Student: Which surface of the target does this minibinder cover? The target is a GTPase from Oxalobacteraceae, possibly just one domain of it.

Target sequence: MAASLVTLVSGGSYADREAWIAAALTHEPPLLSMAAILEGLPDGQPLLTSNPLLALHRVAPGCMCCIGNLVMRVTLNRILRKPPVRLYLGLADNQHIKNLVYFLQQPPYNELIEFDQDIRLGS

Starting binder, 63 residues: NEFGFSPEESQRLAELAVEFFFEMGGKKVPLADVEKKFGKDYSPEKVEMIKSYYDDAYDIVNN

Folding the sequences together gives this model.
């Protein structure tokens, strides 16, 4: 695949979003390069750890600007320098989703990624 | 990566850089200012990475 397939996971708790992503990863083919960004404050024992196939980035909430979470934007830029096959974005806030989607729809990101799933967990 | 930092450590350095970016009012800063802020607590390699992330933040906001 040429573009990274992006799955957005929002709603629920931080632990809920992490668990959803962890479960999704058990269904991925072996040797698939992956990255995940989990935004929020951890609220339990971590289920995910980085490994050679998964670059895991835990991003604290708190960077509020008109173009989205700046830490998230910097993190995405570095991930997309070596695009993974799949990218999971666990997002704590509805406004962060909107800002991030808008950001990723702009050049050059719109050519590097393709939105696949938008998972909204219940509260 | 060329410094061998884990994603977790790289993420911490990015957070420090962005916090400093806001502390500095979003201004462009030379490496010397980053060294002044972080050089006592972080290796030169980590300071360089913080500077790199700072510049990424600056470019995002100004482009």

Tutor: It covers a helical face, from the target's L70 to R81, along with a neighbouring strand around H57 and the loop residue S50. The binder's first helix reaches across loop, strand and helix, while its third lies against the helical face. All the structures and changes in binding here come from computation, not measurement.

Student: The first round mutates the binder's first helix. Is E8K predicted to compromise recognition of the target?

Tutor: Yes, predicted recognition suffers. E8 hydrogen-bonds to the target's S50, whereas lysine, which cannot accept that bond, finds no lasting partner. The binder's P7 also loses the target's A55, and its Q11 loses the bond to H57, so the glutamate may steady this whole end. The starting design remains the current lead.

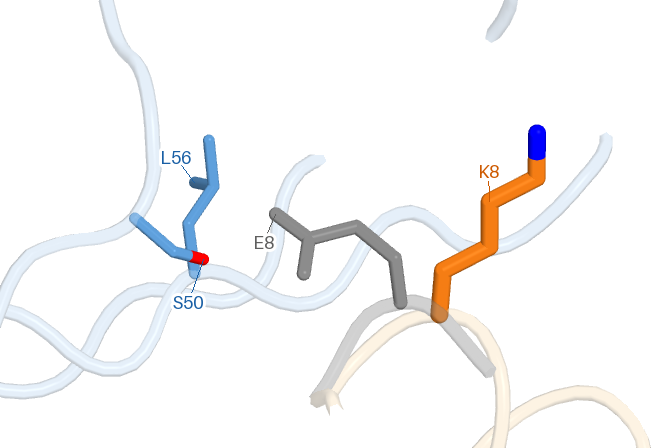
E8K near the target's S50 and L56, with the old side chain gray, the new one orange and target residues blue. Each close-up shows one of several predicted models, with close polar atoms joined by dashes; the text goes by what most predictions agree on, which may be fewer bonds.

Student: Is the E15A variant predicted to be the better binder?

Tutor: No, it is predicted to be comparable. E15 rests against the target's V71, which alanine only grazes, and the binder's Q11 gains contact with the target's V59. The long acidic side chain seems dispensable, but the lead is unchanged.

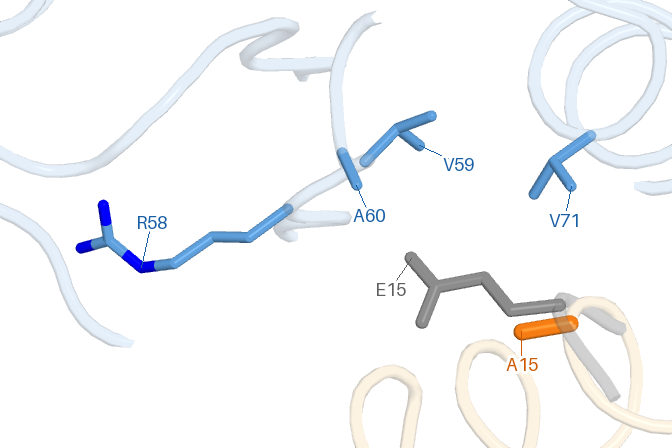
E15A with the target's R58, V59, A60 and V71.

Student: Consider A57K, in the binder's third helix. Does it raise, lower or preserve predicted binding?

Tutor: It lowers predicted binding sharply. A57 sits against the target's L70, and with lysine there is no reliable placement of the binder. A long, charged side chain probably fits poorly where a methyl group meets leucine.

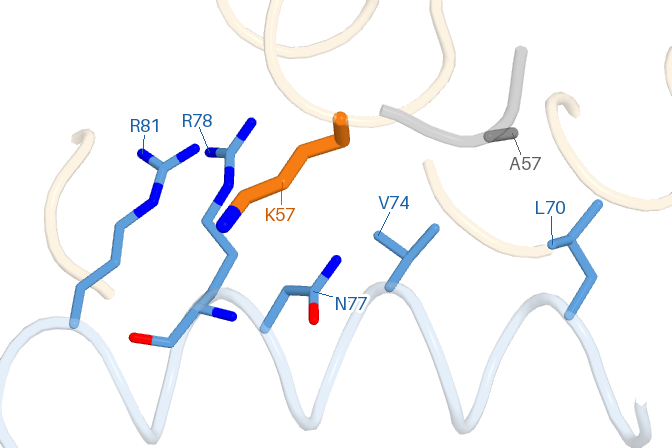
A57K overlaid on the earlier design's pose, with the target's L70, V74, N77, R78 and R81.

Student: In what direction, if any, would D56E move computed binding?

Tutor: Steeply downward, by prediction. The binder's D56 lies against the target's V74 and forms salt bridges with R78 and R81. Glutamate keeps the charge, yet the complex can no longer be modelled with confidence. Its extra methylene may carry the carboxylate past the spot that suits both arginines.

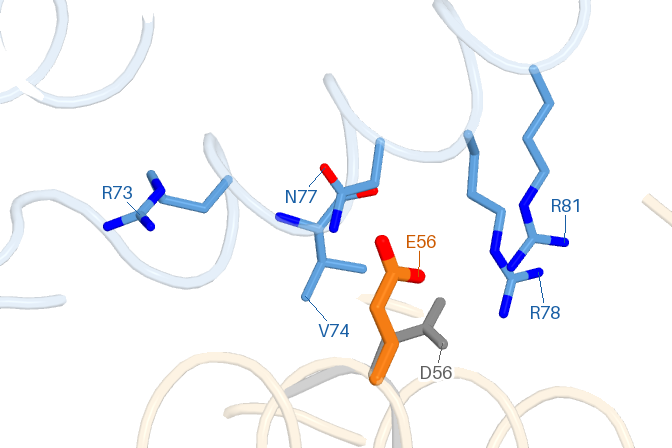
D56E overlaid on the earlier design's pose, with the target's R73, V74, N77, R78 and R81.

Student: How would you characterise the predicted effect of Q11E?

Tutor: Very unfavourable: predicted binding falls a long way. The binder's Q11 hydrogen-bonds to the target's H57 and T75, linking strand and helix. Glutamate keeps the T75 bond and touches V59 but loses H57, while the binder's P7 and E8 let go of the target's A55 and S50. An amide can both donate and accept hydrogen bonds, which may be what this site needs.

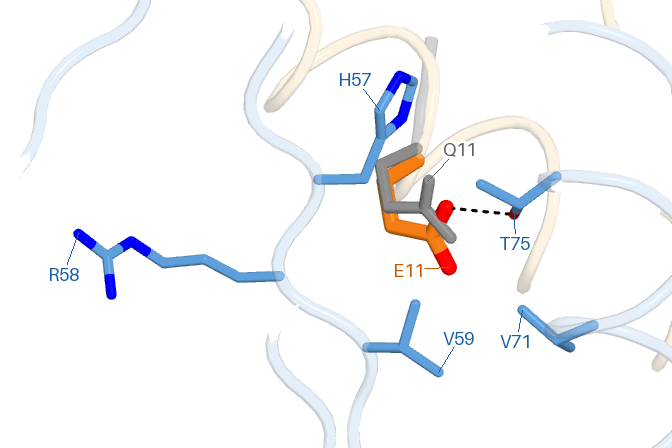
Q11E with the target's H57, R58, V59, V71 and T75.

Student: Is I60N expected to be harmful or helpful to the complex?

Tutor: Very harmful, according to the prediction. The binder's I60 nestles among the target's L70, R73 and V74, and the asparagine variant has no trustworthy docked arrangement. A small polar amide is presumably a poor substitute for a branched hydrocarbon on this greasy patch.

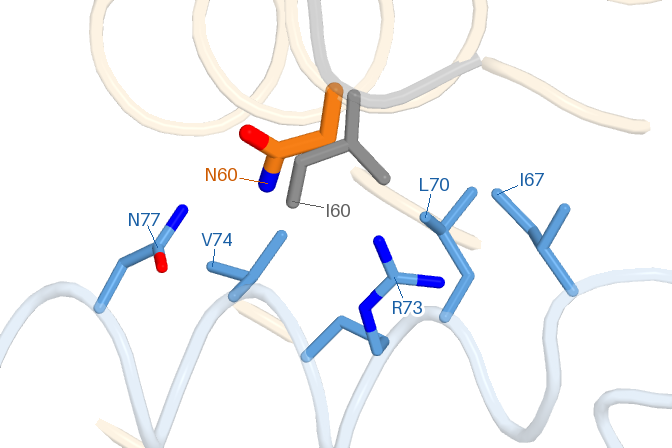
I60N overlaid on the earlier design's pose, with the target's I67, L70, R73, V74 and N77.

Student: Back in the first helix, does F22H compromise predicted recognition?

Tutor: No, recognition is predicted to improve. F22 leans on the target's L70, while histidine only brushes it, so the contacts do not explain the gain. Perhaps a smaller, more polar ring suits the rim of the interface. F22H is carried forward as the current lead.

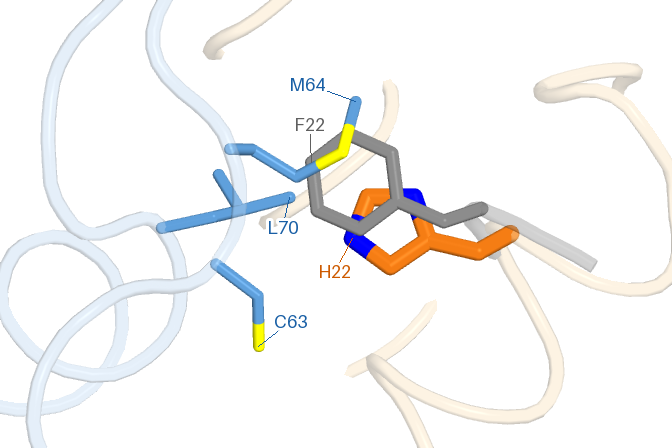
F22H with the target's C63, M64 and L70.

Student: With that in place, is the P7M variant predicted to bind better?

Tutor: No, it is predicted to be worse. In the current lead, P7 touches the target's S50, A55 and H57. Methionine keeps S50 and A55 but misses H57. The binder's E8 also loses its bond to S50, and Q11 no longer packs against the target's T75. Proline's compact, rigid ring may seat the start of the helix better.

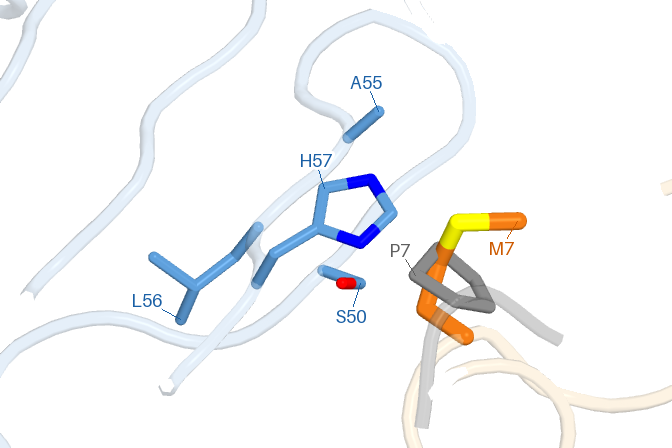
P7M with the target's S50, A55, L56 and H57.

Student: Consider E15S. Does it raise, lower or preserve modelled binding?

Tutor: It roughly preserves it in the model. The binder's E15 now only skims the target's R58 and V71, and serine just skims V71. As with alanine, there seems little to lose by shortening this side chain. The lead keeps E15.

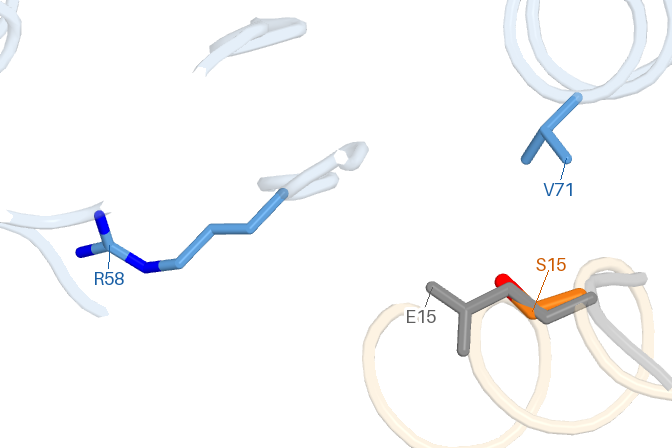
E15S with the target's R58 and V71.

Student: Which way, if any, would F21S move predicted binding?

Tutor: The prediction moves downward. The binder's F21 covers part of the target's L70, whereas serine makes no persistent contact, and Q11 again loses its packing on the target's T75. Removing the ring likely leaves that leucine less well buried.

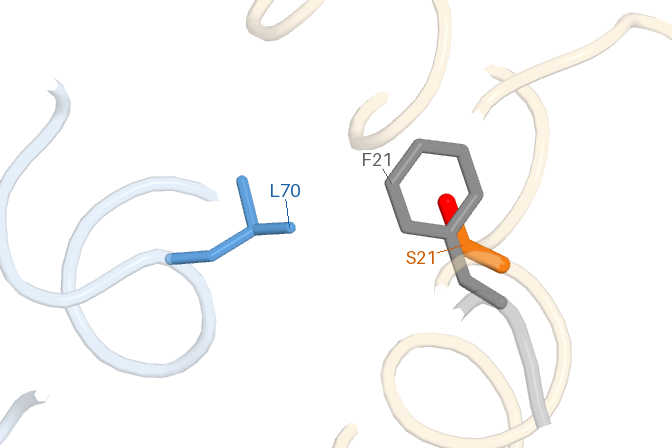
F21S with the target's L70.

Student: A57K comes up again, now alongside H22. How would you characterise its effect?

Tutor: Strongly unfavourable: predicted binding drops far below the current lead's. Once more, replacing the alanine that meets the target's L70 leaves no credible model of the complex. The histidine evidently does nothing to accommodate lysine here.

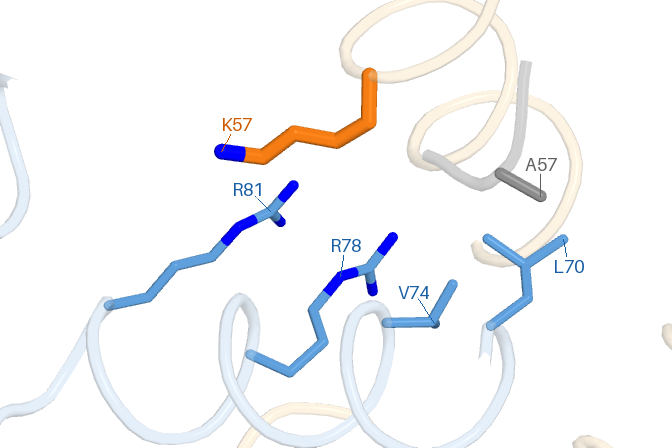
A57K overlaid on the earlier design's pose, with the target's L70, V74, R78 and R81.

Student: Is P7A predicted to harm or help the complex?

Tutor: It is predicted to harm it. Alanine keeps proline's contacts with the target's A55 and H57 but not with S50. Both a longer and a shorter side chain give up part of this patch, suggesting that proline's particular shape matters.

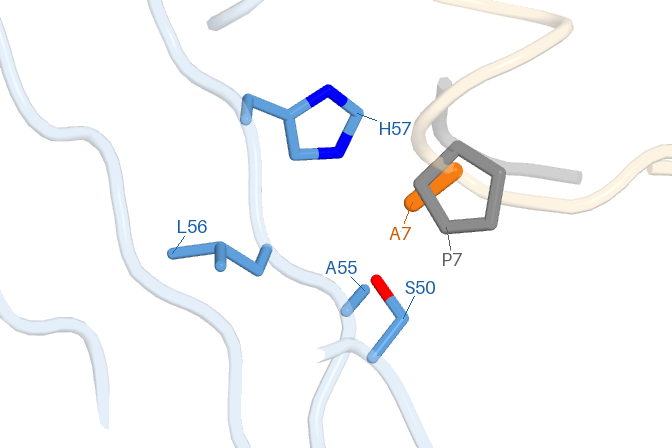
P7A with the target's S50, A55, L56 and H57.

Student: Is A14I, midway along the first helix, expected to compromise recognition?

Tutor: No, predicted recognition improves. The binder's A14 scarcely reaches the target's V74, whereas isoleucine fits against V71, V74 and T75. It appears to fill a nonpolar space that alanine leaves open, outweighing the loss of Q11's packing on T75. The current lead now carries A14I/F22H.

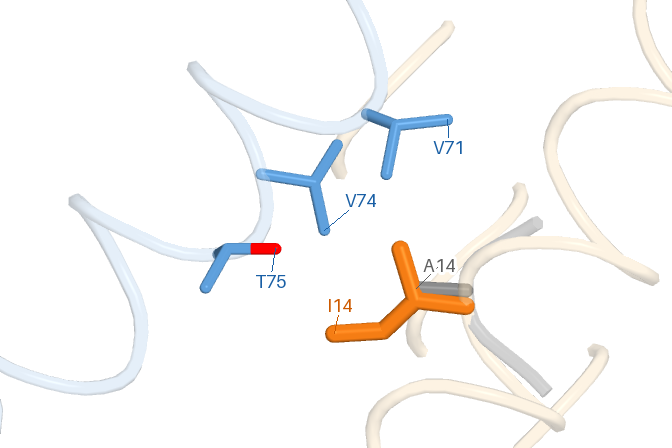
A14I with the target's V71, V74 and T75.

Student: Is the V61I variant of that lead predicted to be the better binder?

Tutor: No, the two are predicted to be about equal. At this position in the binder's third helix, valine and isoleucine both rest on the target's L70. The extra carbon seems tolerated without adding anything useful, and V61 stays.

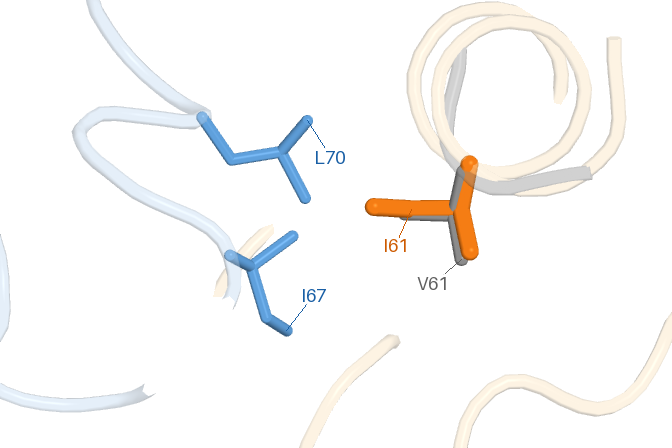
V61I with the target's I67 and L70.

Student: Consider I14L. Does it raise, lower or preserve expected binding?

Tutor: It lowers expected binding greatly. Leucine retains isoleucine's contacts with the target's V71 and V74 but loses T75. Further along, the binder's P7 parts from the target's A55 and H57, and E8 from S50. The two side chains are isomers, so shape is the likely cause: branching farther from the backbone may nudge the helix out of place.

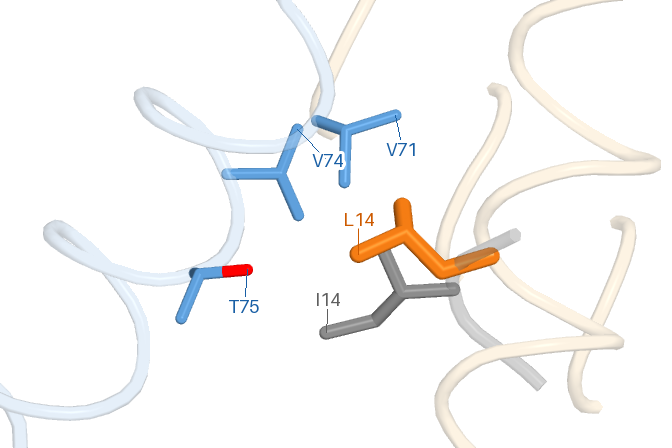
I14L with the target's V71, V74 and T75.

Student: In what direction, if any, would F21Y shift computed binding?

Tutor: In neither; the prediction stays about level. Tyrosine lies on the target's L70 just as phenylalanine does. The ring seems to do the work, with the hydroxyl making little difference, and the lead keeps F21.

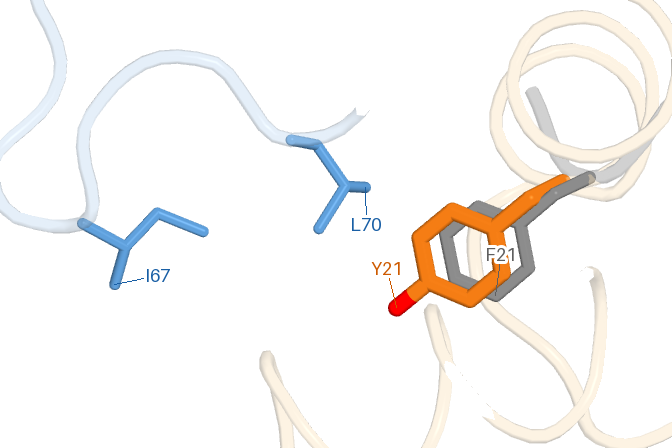
F21Y with the target's I67 and L70.

Student: And how would you characterise Q11H?

Tutor: Highly unfavourable for predicted binding. Histidine gives up glutamine's hydrogen bonds to the target's H57 and T75, instead bonding to the backbone of R58 and touching V59. Like glutamate, it fails to link H57 with T75, which suggests that other contacts cannot replace that bridge.

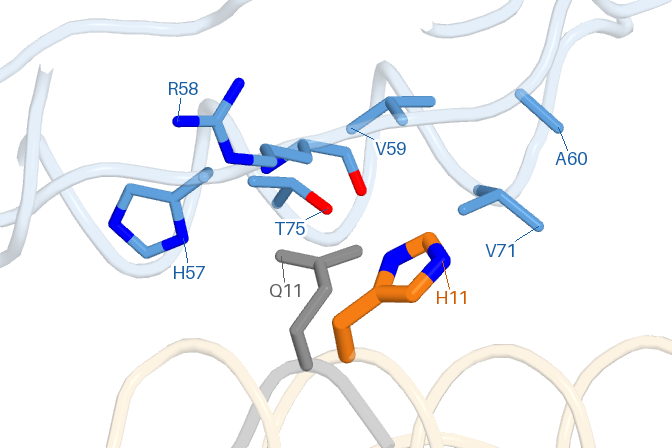
Q11H with the target's H57, R58, V59, A60, V71 and T75.

Student: Would E15I be harmful or helpful to the modelled complex?

Tutor: Harmful, the prediction says. Isoleucine presses against the target's V71, where the binder's E15 makes only glancing contact with R58 and V71. The contacts alone do not account for the decline. Since alanine and serine are tolerated, bulk branching close to the backbone may be the trouble.

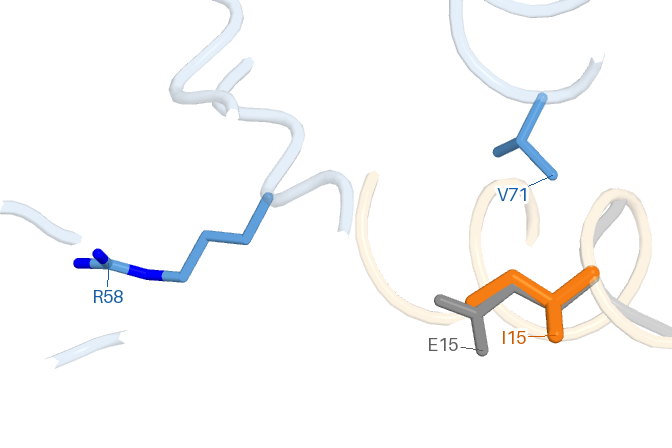
E15I with the target's R58 and V71.

Student: Is F21A predicted to compromise recognition?

Tutor: Yes, predicted recognition is severely compromised. Without the binder's ring on the target's L70, no dependable pose emerges. This agrees with serine and tyrosine in pointing to a need for a large side chain, though the contacts do not show why alanine fares worse than serine.

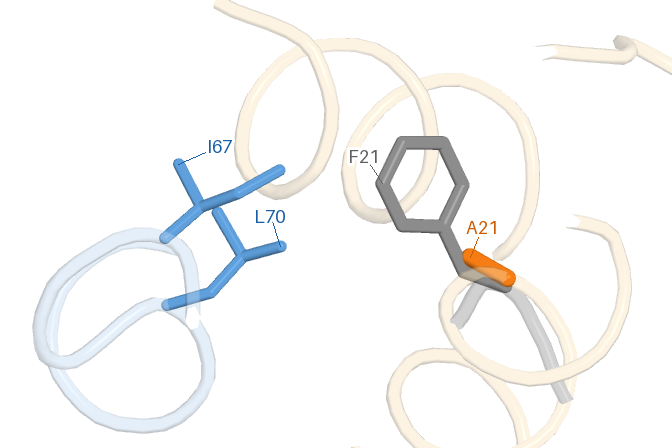
F21A overlaid on the earlier design's pose, with the target's I67 and L70.

Student: Which design comes out best overall?

Tutor: The A14I/F22H design, which has a confidently modelled interface and is predicted to bind far better than the starting one.

Its sequence: NEFGFSPEESQRLIELAVEFFHEMGGKKVPLADVEKKFGKDYSPEKVEMIKSYYDDAYDIVNN

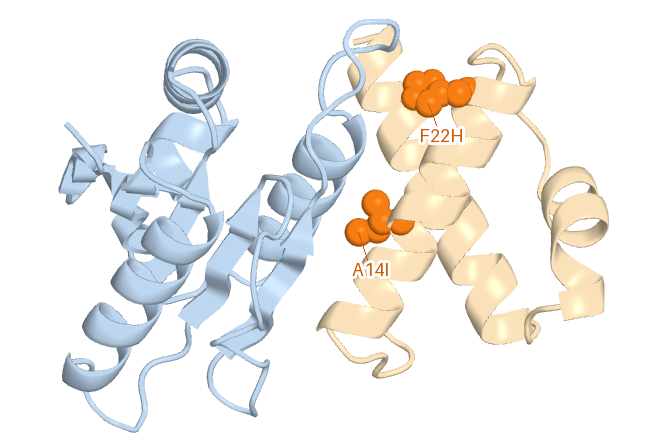
The whole final complex, with the target pale blue, the binder pale orange and the side chains that differ from the start as orange spheres.

Student: So what does this target want from a binder?

Tutor: The predictions favour a closely fitted nonpolar core over the target's L70, V71 and V74. On the binder, that means isoleucine at 14 and 60, an aromatic ring at 21, alanine at 57, and valine or isoleucine at 61. The binder's V18 and Y53 also pack on this face, though neither is tested by mutation.

Around that core they favour precise polar partners. The binder's Q11 bridges the target's H57 and T75, its E8 bonds to S50 with P7 seated alongside, and its D56 pairs with R78 and R81. The binder's S52, also untested, bonds to R78. Histidine is preferred to phenylalanine at binder position 22, and 15 accepts glutamate, alanine or serine.

The predictions argue against lysine at binder positions 8 or 57, asparagine at 60, small residues at 21, isoleucine at 15, and methionine or alanine in place of P7. They also warn against assuming that a similar residue will do: D56E, Q11E and I14L all look mild, yet each brings a large predicted loss.